# Tuning a helical minibinder against a DUF6883 protein

The target was a DUF6883 domain-containing protein from Desulfobacterales: MTLGDIVDEIFIDPRKLTHYALNLNSLHGKHKAIVFQKVFNYNQNNHNHLLKQLQNKALKSETFFHSKDKYGSRYTVDIDIEGINKQKGTVRTGWIITKNSNQARLATIYVLKEKK

The starting design was a 69-residue minibinder: NEFEEADKQAEEIVQKLVDAGYSKREIIKILKALIKIYEGEGRYLLAMFLKALVEFVEQELAEEEAANQ

Computed backbone of the complex, before any changes:
């Protein structure tokens, strides 16, 4: 099952990248921003390269159901991402689908650390 | 808009709890209580964003505890 089997489109607010995932001043997100910079060389200035990959790949990626309630559902999608210098890694994304919507909205995003 | 406001509010709540010095375990408990309150008030978008953030804090805590094993 892919995210595209569940919704027709996705929405990624660029602020999720620029204000949180790639923002060294966000306390919750700063450790994640450091990892994005180290693993992929992504930062606030080149975030569009990451955004385009997310937009091109999210609907086609294998989706893990997280939870559902009367006002919506949440799904986890692990997306293979290529960094600026062709570094390879996996990015874990969290999506919210509100009731009666055909659109998944990006809630959280971070680099999935390589397992030992 | 409404989605962006709820998203920003959820991140601010977590940030304030971290700034106050609460542990990740304490933050999870506080957020779960707030989620129930916000759902009771009909603030479902805020509650959904907080639920997503709780999950990621739980994952960070689990990873931190596994690394200490």
């Amino acid at each position: 099952m892919t995210l595209g089997d569940i919704v027709d489109e996705i929405f990624i607010d660029p602020r999720k990248l620029t204000h949180y995932a790639l923002n060294l001043n966000s306390l919750h997100g700063k450790h994640k921003a450091i990892v994005f910079q180290k693993v992929f060389n992504y930062n606030q200035n080149n975030h569009n390269h990451l955004l385009k990959q997310l937009q091109n790949k999210a609907l086609k990626s294998e989706t893990f159901f997280h939870s559902k309630d009367k006002y919506g559902s949440r799904y986890t999608v692990d997306i293979d991402i290529e960094g600026i210098n062709k570094q390879k890694g996996t990015v874990r994304t969290g999506w919210i689908i509100t009731k009666n919507s055909n659109q998944a909205r990006l809630a959280t995003i971070y680099v999935l650390k390589e397992k030992k | 808009n409404e989605f962006e406001e709820a998203d920003k509010q959820a991140e601010e709540i977590v940030q304030k709890l971290v700034d106050a010095g609460y542990s990740k375990r304490e933050i999870i408990k506080i957020l779960k209580a707030l989620i129930k309150i916000y759902e009771g008030e009909g603030r479902y978008l805020l509650a959904m964003f907080l639920k997503a953030l709780v999950e990621f804090v739980e994952q960070e805590l689990a990873e931190e505890e596994a690394a200490n094993q």

The site spanned helices, strands and loops of the target. Its helices supplied the basic R15, K16 and K32 and the aromatic Y20, with a loop carrying S26, H28 and G29 nearby. Its strands mixed nonpolar residues such as I96 and A107 with the charged R74, R92 and R105.

All binding effects described here were estimated from computed structures, and none was tested experimentally. Each candidate added one mutation to the current lead, initially the starting design, which could not be placed reliably on the target.

## 1. E to N at position 11

Changing E to N at position 11, in the binder's first helix, was predicted to leave binding about the same. Removing the charge did not settle the binder into a clear pose, and the mutation was set aside.

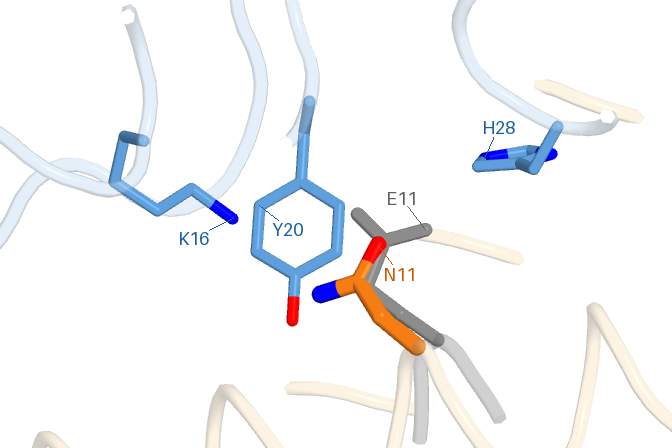
E to N at position 11, with the old side chain in gray, the new one in orange and target residues K16, Y20 and H28 in blue. Only one of the repeated predictions is pictured each time, with dashes for its possible hydrogen bonds; some don't hold up in repeat predictions, and the text doesn't count them.

## 2. Q to R at position 59

Swapping Q to R at position 59, in helix 3, made little difference to predicted binding. The arginine lay against target Y110 and hydrogen-bonded to it, but also approached target R92, whose like charge may have offset any benefit. The starting design stayed.

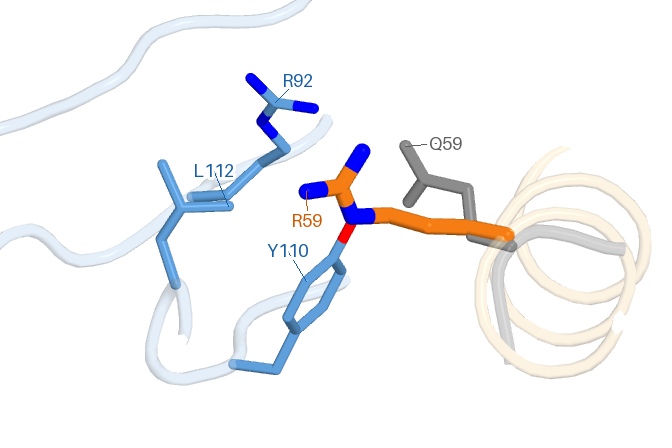
Q to R at position 59, with target R92, Y110 and L112.

## 3. Q to H at position 15

Mutating Q to H at position 15, in helix 1, left predicted binding essentially unchanged. The histidine touched target L27, but this candidate was not carried forward.

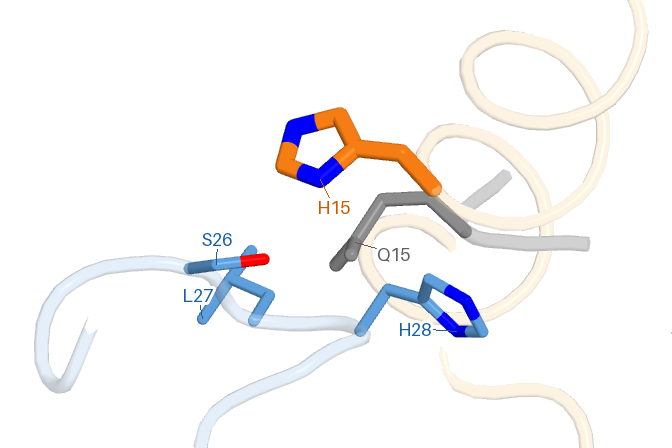
Q to H at position 15, with target S26, L27 and H28.

## 4. E to V at position 39

The mutation of E to V at position 39, in helix 2, was predicted to be neutral for binding. Neither the acid nor the small hydrophobic side chain gave a dependable pose, so there were no contacts to compare. E39 was retained.

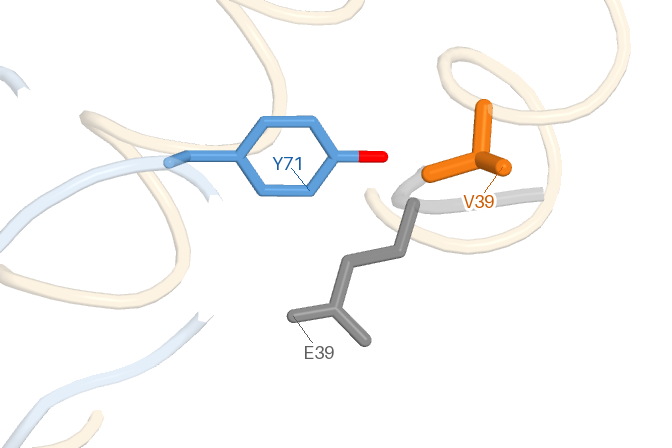
E to V at position 39, with target Y71.

## 5. V to Y at position 18

Changing V to Y at position 18, in helix 1, was predicted to improve binding. The binder now had a defined pose, with the tyrosine resting against target H28. A ring reaches farther than valine and offers a flat face to histidine, which may have helped. This candidate became the current lead.

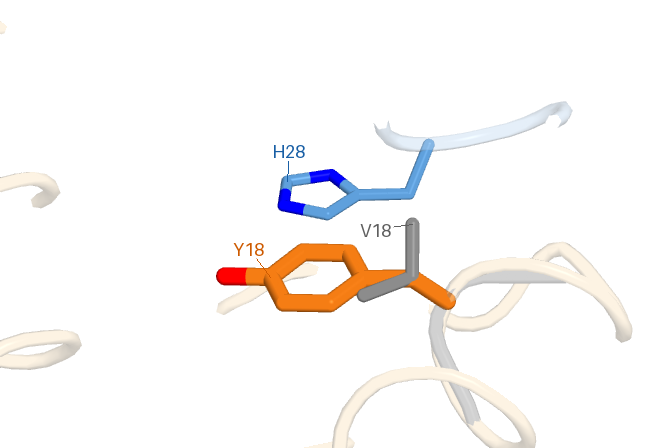
V to Y at position 18, with target H28 and the old binder overlaid on the new pose.

## 6. Y to E at position 18

Going from Y to E at position 18 was predicted to impair binding. Glutamate still touched target H28 and added a hydrogen bond to its backbone, but the pose shifted. Helix 1 gained contacts while, in helix 3, binder A52 left target R74 and I96, and binder E55 lost its hydrogen bond to target S67. Those losses plausibly outweighed the gains, and Y18 stayed.

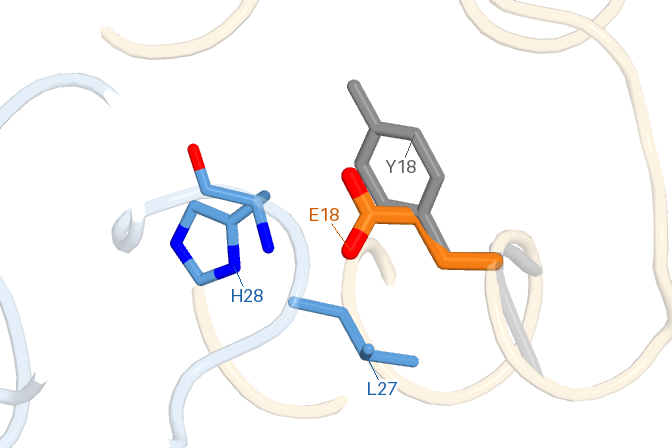
Y to E at position 18, with target L27 and H28 and the old binder overlaid on the new pose.

## 7. E to L at position 11

The candidate with E to L at position 11 was predicted to impair binding. In the current lead, E11 formed a salt bridge with target K16 and leaned on target Y20. Leucine could not pair with that charge, and the pose became uncertain. The mutation was dropped.

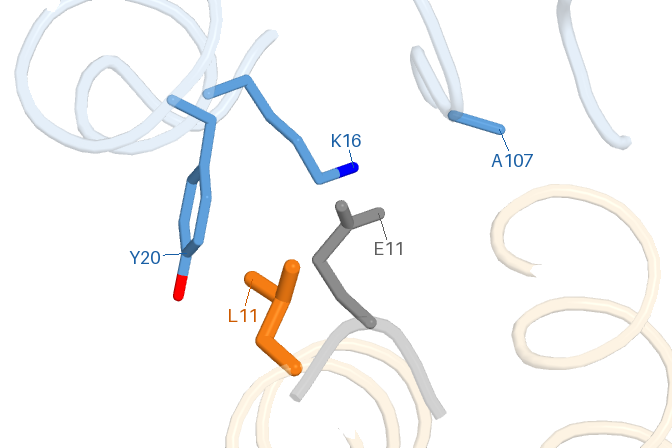
E to L at position 11, with target K16, Y20 and A107.

## 8. E to V at position 63

With E to V at position 63, in helix 3, predicted binding held roughly steady. The glutamate had made a salt bridge to target R92 and a hydrogen bond to target Y110, whereas valine made no lasting contact. Those polar bonds apparently added little net benefit, perhaps because water competes for them. The current lead stood.

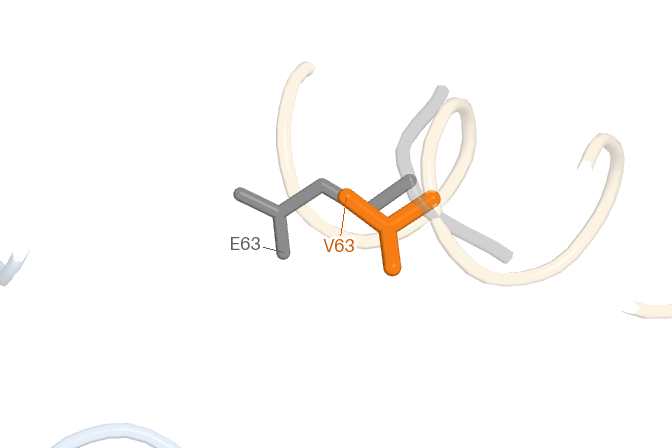
E to V at position 63, with the old binder overlaid on the new pose and no target residue near enough to draw.

## 9. E to I at position 11

Mutating E to I at position 11 was predicted to impair binding severely. As with leucine, the glutamate's contacts with target K16 and Y20 gave way to an unresolved pose. Isoleucine also branches close to the backbone and suits helices less well, a possible reason for the larger penalty. It was discarded.

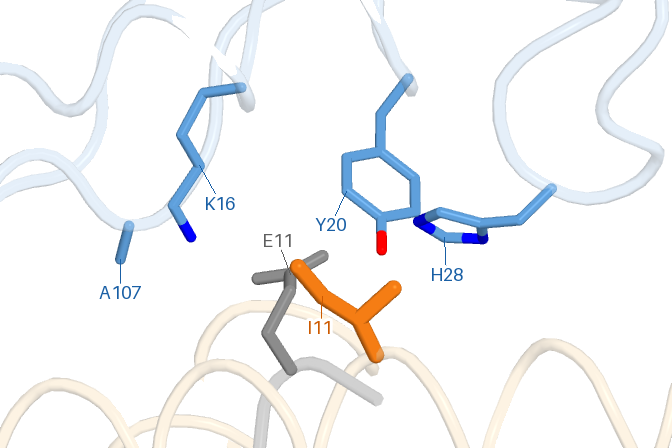
E to I at position 11, with target K16, Y20, H28 and A107.

## 10. K to L at position 8

Swapping K to L at position 8, in helix 1, was predicted to improve binding greatly. Lysine had put a positive charge beside target R15. Leucine nestled against that arginine instead, probably trading repulsion for nonpolar contact.

New hydrogen bonds also appeared along the helix, from binder E12 to target Y20 and from binder D19 to target S26 and the G29 backbone. This candidate, carrying L8 and Y18, became the current lead.

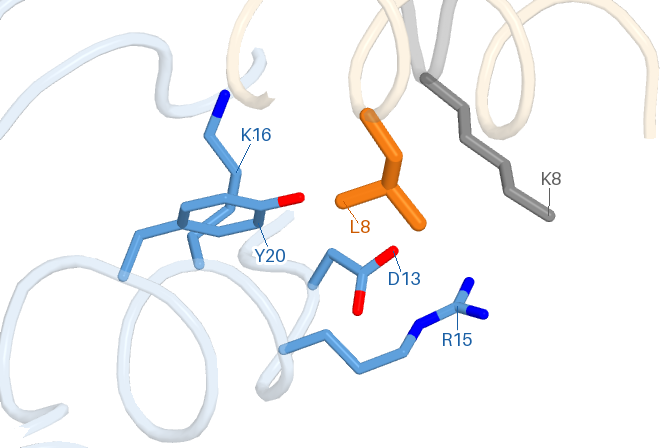
K to L at position 8, with target D13, R15, K16 and Y20.

## 11. L to W at position 8

Changing L to W at position 8 was predicted to impair binding sharply. The binder adopted a different pose, in which position 8 left target R15 for target H66, R74, G94, A107 and T108. The large ring may have favored this strand surface at the expense of the original arrangement. L8 was kept.

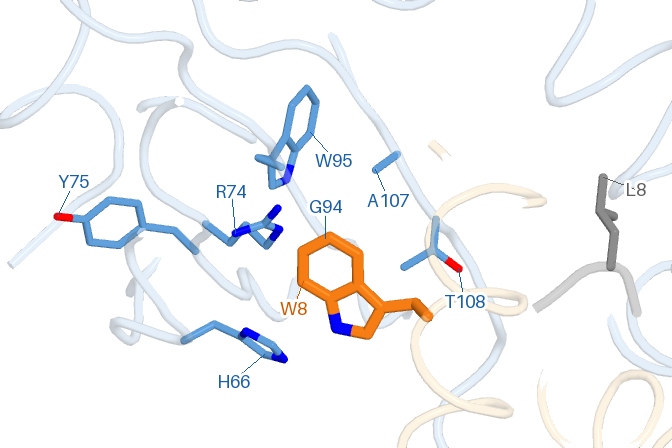
L to W at position 8, with target H66, R74, G94, A107 and T108 among the residues drawn and the old binder overlaid on the new pose.

## 12. E to Y at position 4

The mutation of E to Y at position 4, in helix 1, had no clear effect on predicted binding. Glutamate had touched target F11 while sitting near the like-charged target D13. Tyrosine instead made a backbone hydrogen bond with target R105.

The pose shifted, gaining contacts with target H28 but losing binder D19's hydrogen bonds and the salt bridge from binder E39 to target K70. The changes seemed to cancel, and E4 remained.

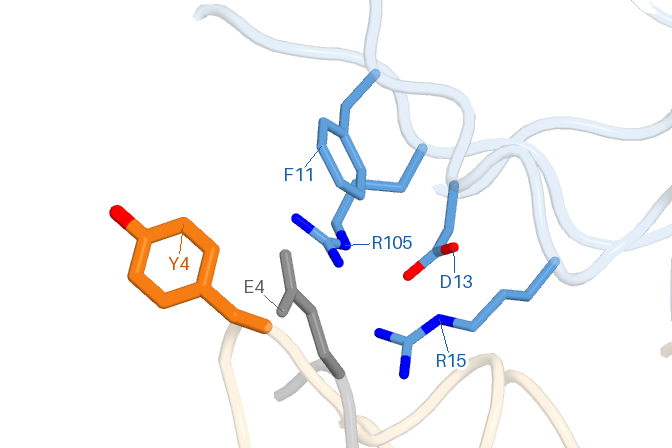
E to Y at position 4, with target F11, D13, R15 and R105.

## 13. E to Y at position 11

Switching E to Y at position 11 was predicted to impair binding. Tyrosine lay against target K16 and Y20 without the former salt bridge. Binder D19 moved its hydrogen bond from the backbone of target G29 to that of L27, and binder E55 lost touch with target H66. The bulky ring may have disturbed the fit, and it was not kept.

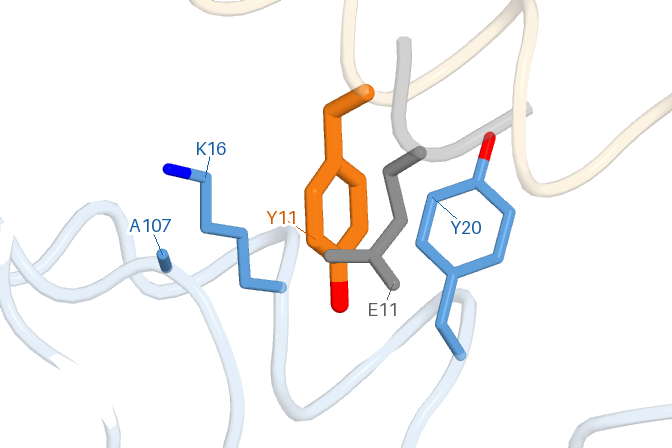
E to Y at position 11, with target K16, Y20 and A107.

## 14. E to N at position 11

Now made alongside L8 and Y18, E to N at position 11 was predicted to improve binding. Asparagine gave up the salt bridge but stayed in contact with target K16 and Y20, while binder E4 gained a salt bridge to target R105.

A compact polar side chain therefore seemed to matter more here than a negative charge. The same mutation had been neutral in the starting design, perhaps because there was no settled interface to refine. This candidate became the current lead.

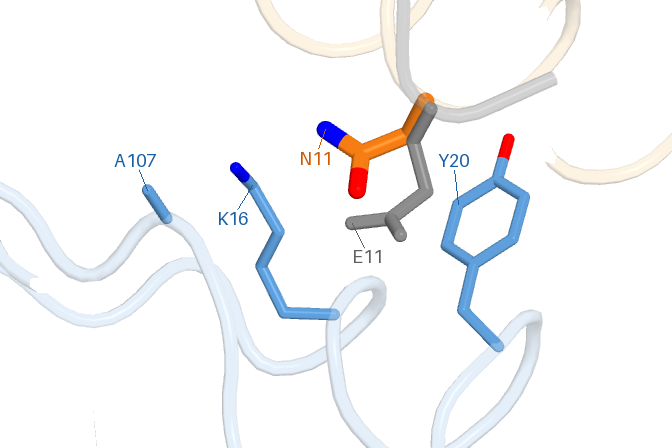
E to N at position 11, with target K16, Y20 and A107.

## 15. Q to D at position 15

Mutating Q to D at position 15 was predicted to impair binding heavily. Both residues touched target Y20, but aspartate hydrogen-bonded to target S26 in place of the G29 backbone. Binder E55 also lost its packing against target R74. Glutamine's longer reach may have mattered, although these modest changes did not fully explain so large a drop. Q15 stayed.

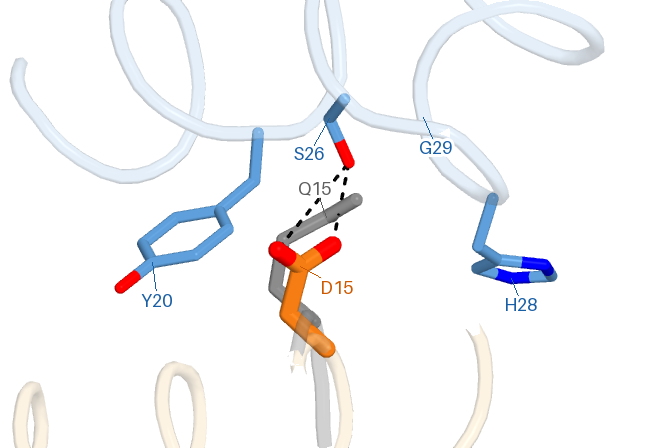
Q to D at position 15, with target Y20, S26, H28 and G29.

## 16. F to D at position 56

Changing F to D at position 56, in helix 3, was predicted to impair binding. Phenylalanine had covered target H66, R74, G94, W95, A107 and T108. Aspartate kept only T108 of these, adding a hydrogen bond to target Y20 and a salt bridge to target K32.

The pose shifted, separating binder L8 from target R15 and breaking binder E4's salt bridge. A small acid was probably a poor substitute for a broad nonpolar ring, and F56 was retained.

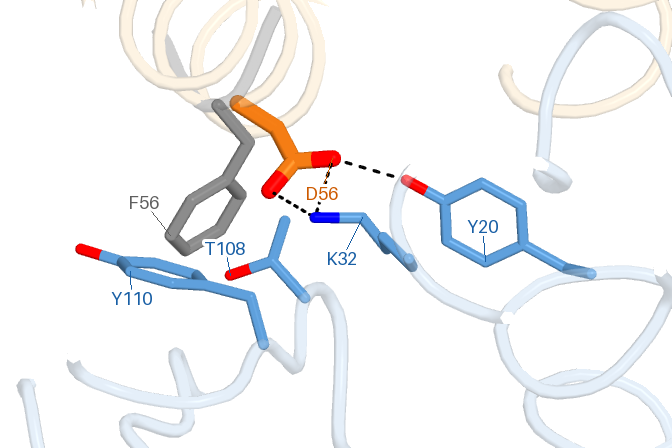
F to D at position 56, with target Y20, K32, T108 and Y110 and the old binder overlaid on the new pose.

## What this target wants from a binder

The best design was candidate 14, which combined K to L at position 8, E to N at position 11 and V to Y at position 18. Together, these were predicted to improve binding greatly over the start, with a confidently modeled interface.

Its sequence was: NEFEEADLQANEIVQKLYDAGYSKREIIKILKALIKIYEGEGRYLLAMFLKALVEFVEQELAEEEAANQ

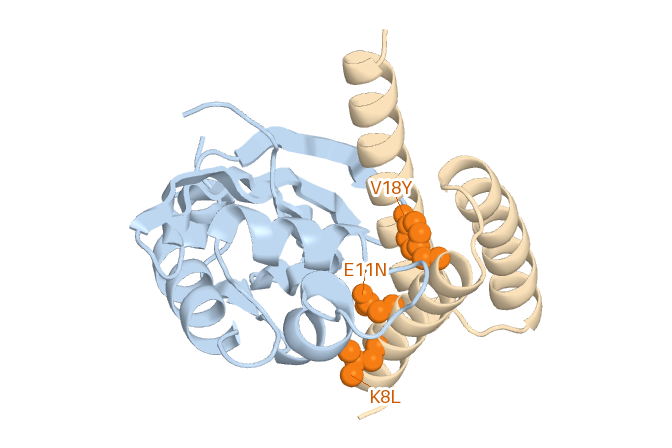
The final complex, with the target in pale blue, the binder in pale orange and the side chains that differ from the start as orange spheres.

Along binder helix 1, the predictions favored a medium-sized nonpolar residue at position 8 against target R15, a compact polar one at 11 against target K16 and Y20, and glutamine at 15 reaching the target's G29 backbone. Tyrosine was preferred at 18, although it made no steady contact in the final model, leaving its role there uncertain.

On helix 3, they favored an aromatic ring over an acid at position 56, lying across the target's strands. Binder M48, F49, A52 and L53 extended that nonpolar face but were never varied. Acidic residues paired with the surrounding target lysines and arginines, though the salt bridge at position 63 appeared dispensable.

The predictions argued against lysine or tryptophan at position 8, hydrophobic or bulky side chains at 11, and acids at 15, 18 or 56. They also favored keeping helices 1 and 3 seated together, since a new local hydrogen bond brought no predicted gain when contacts elsewhere were lost in a shifted pose.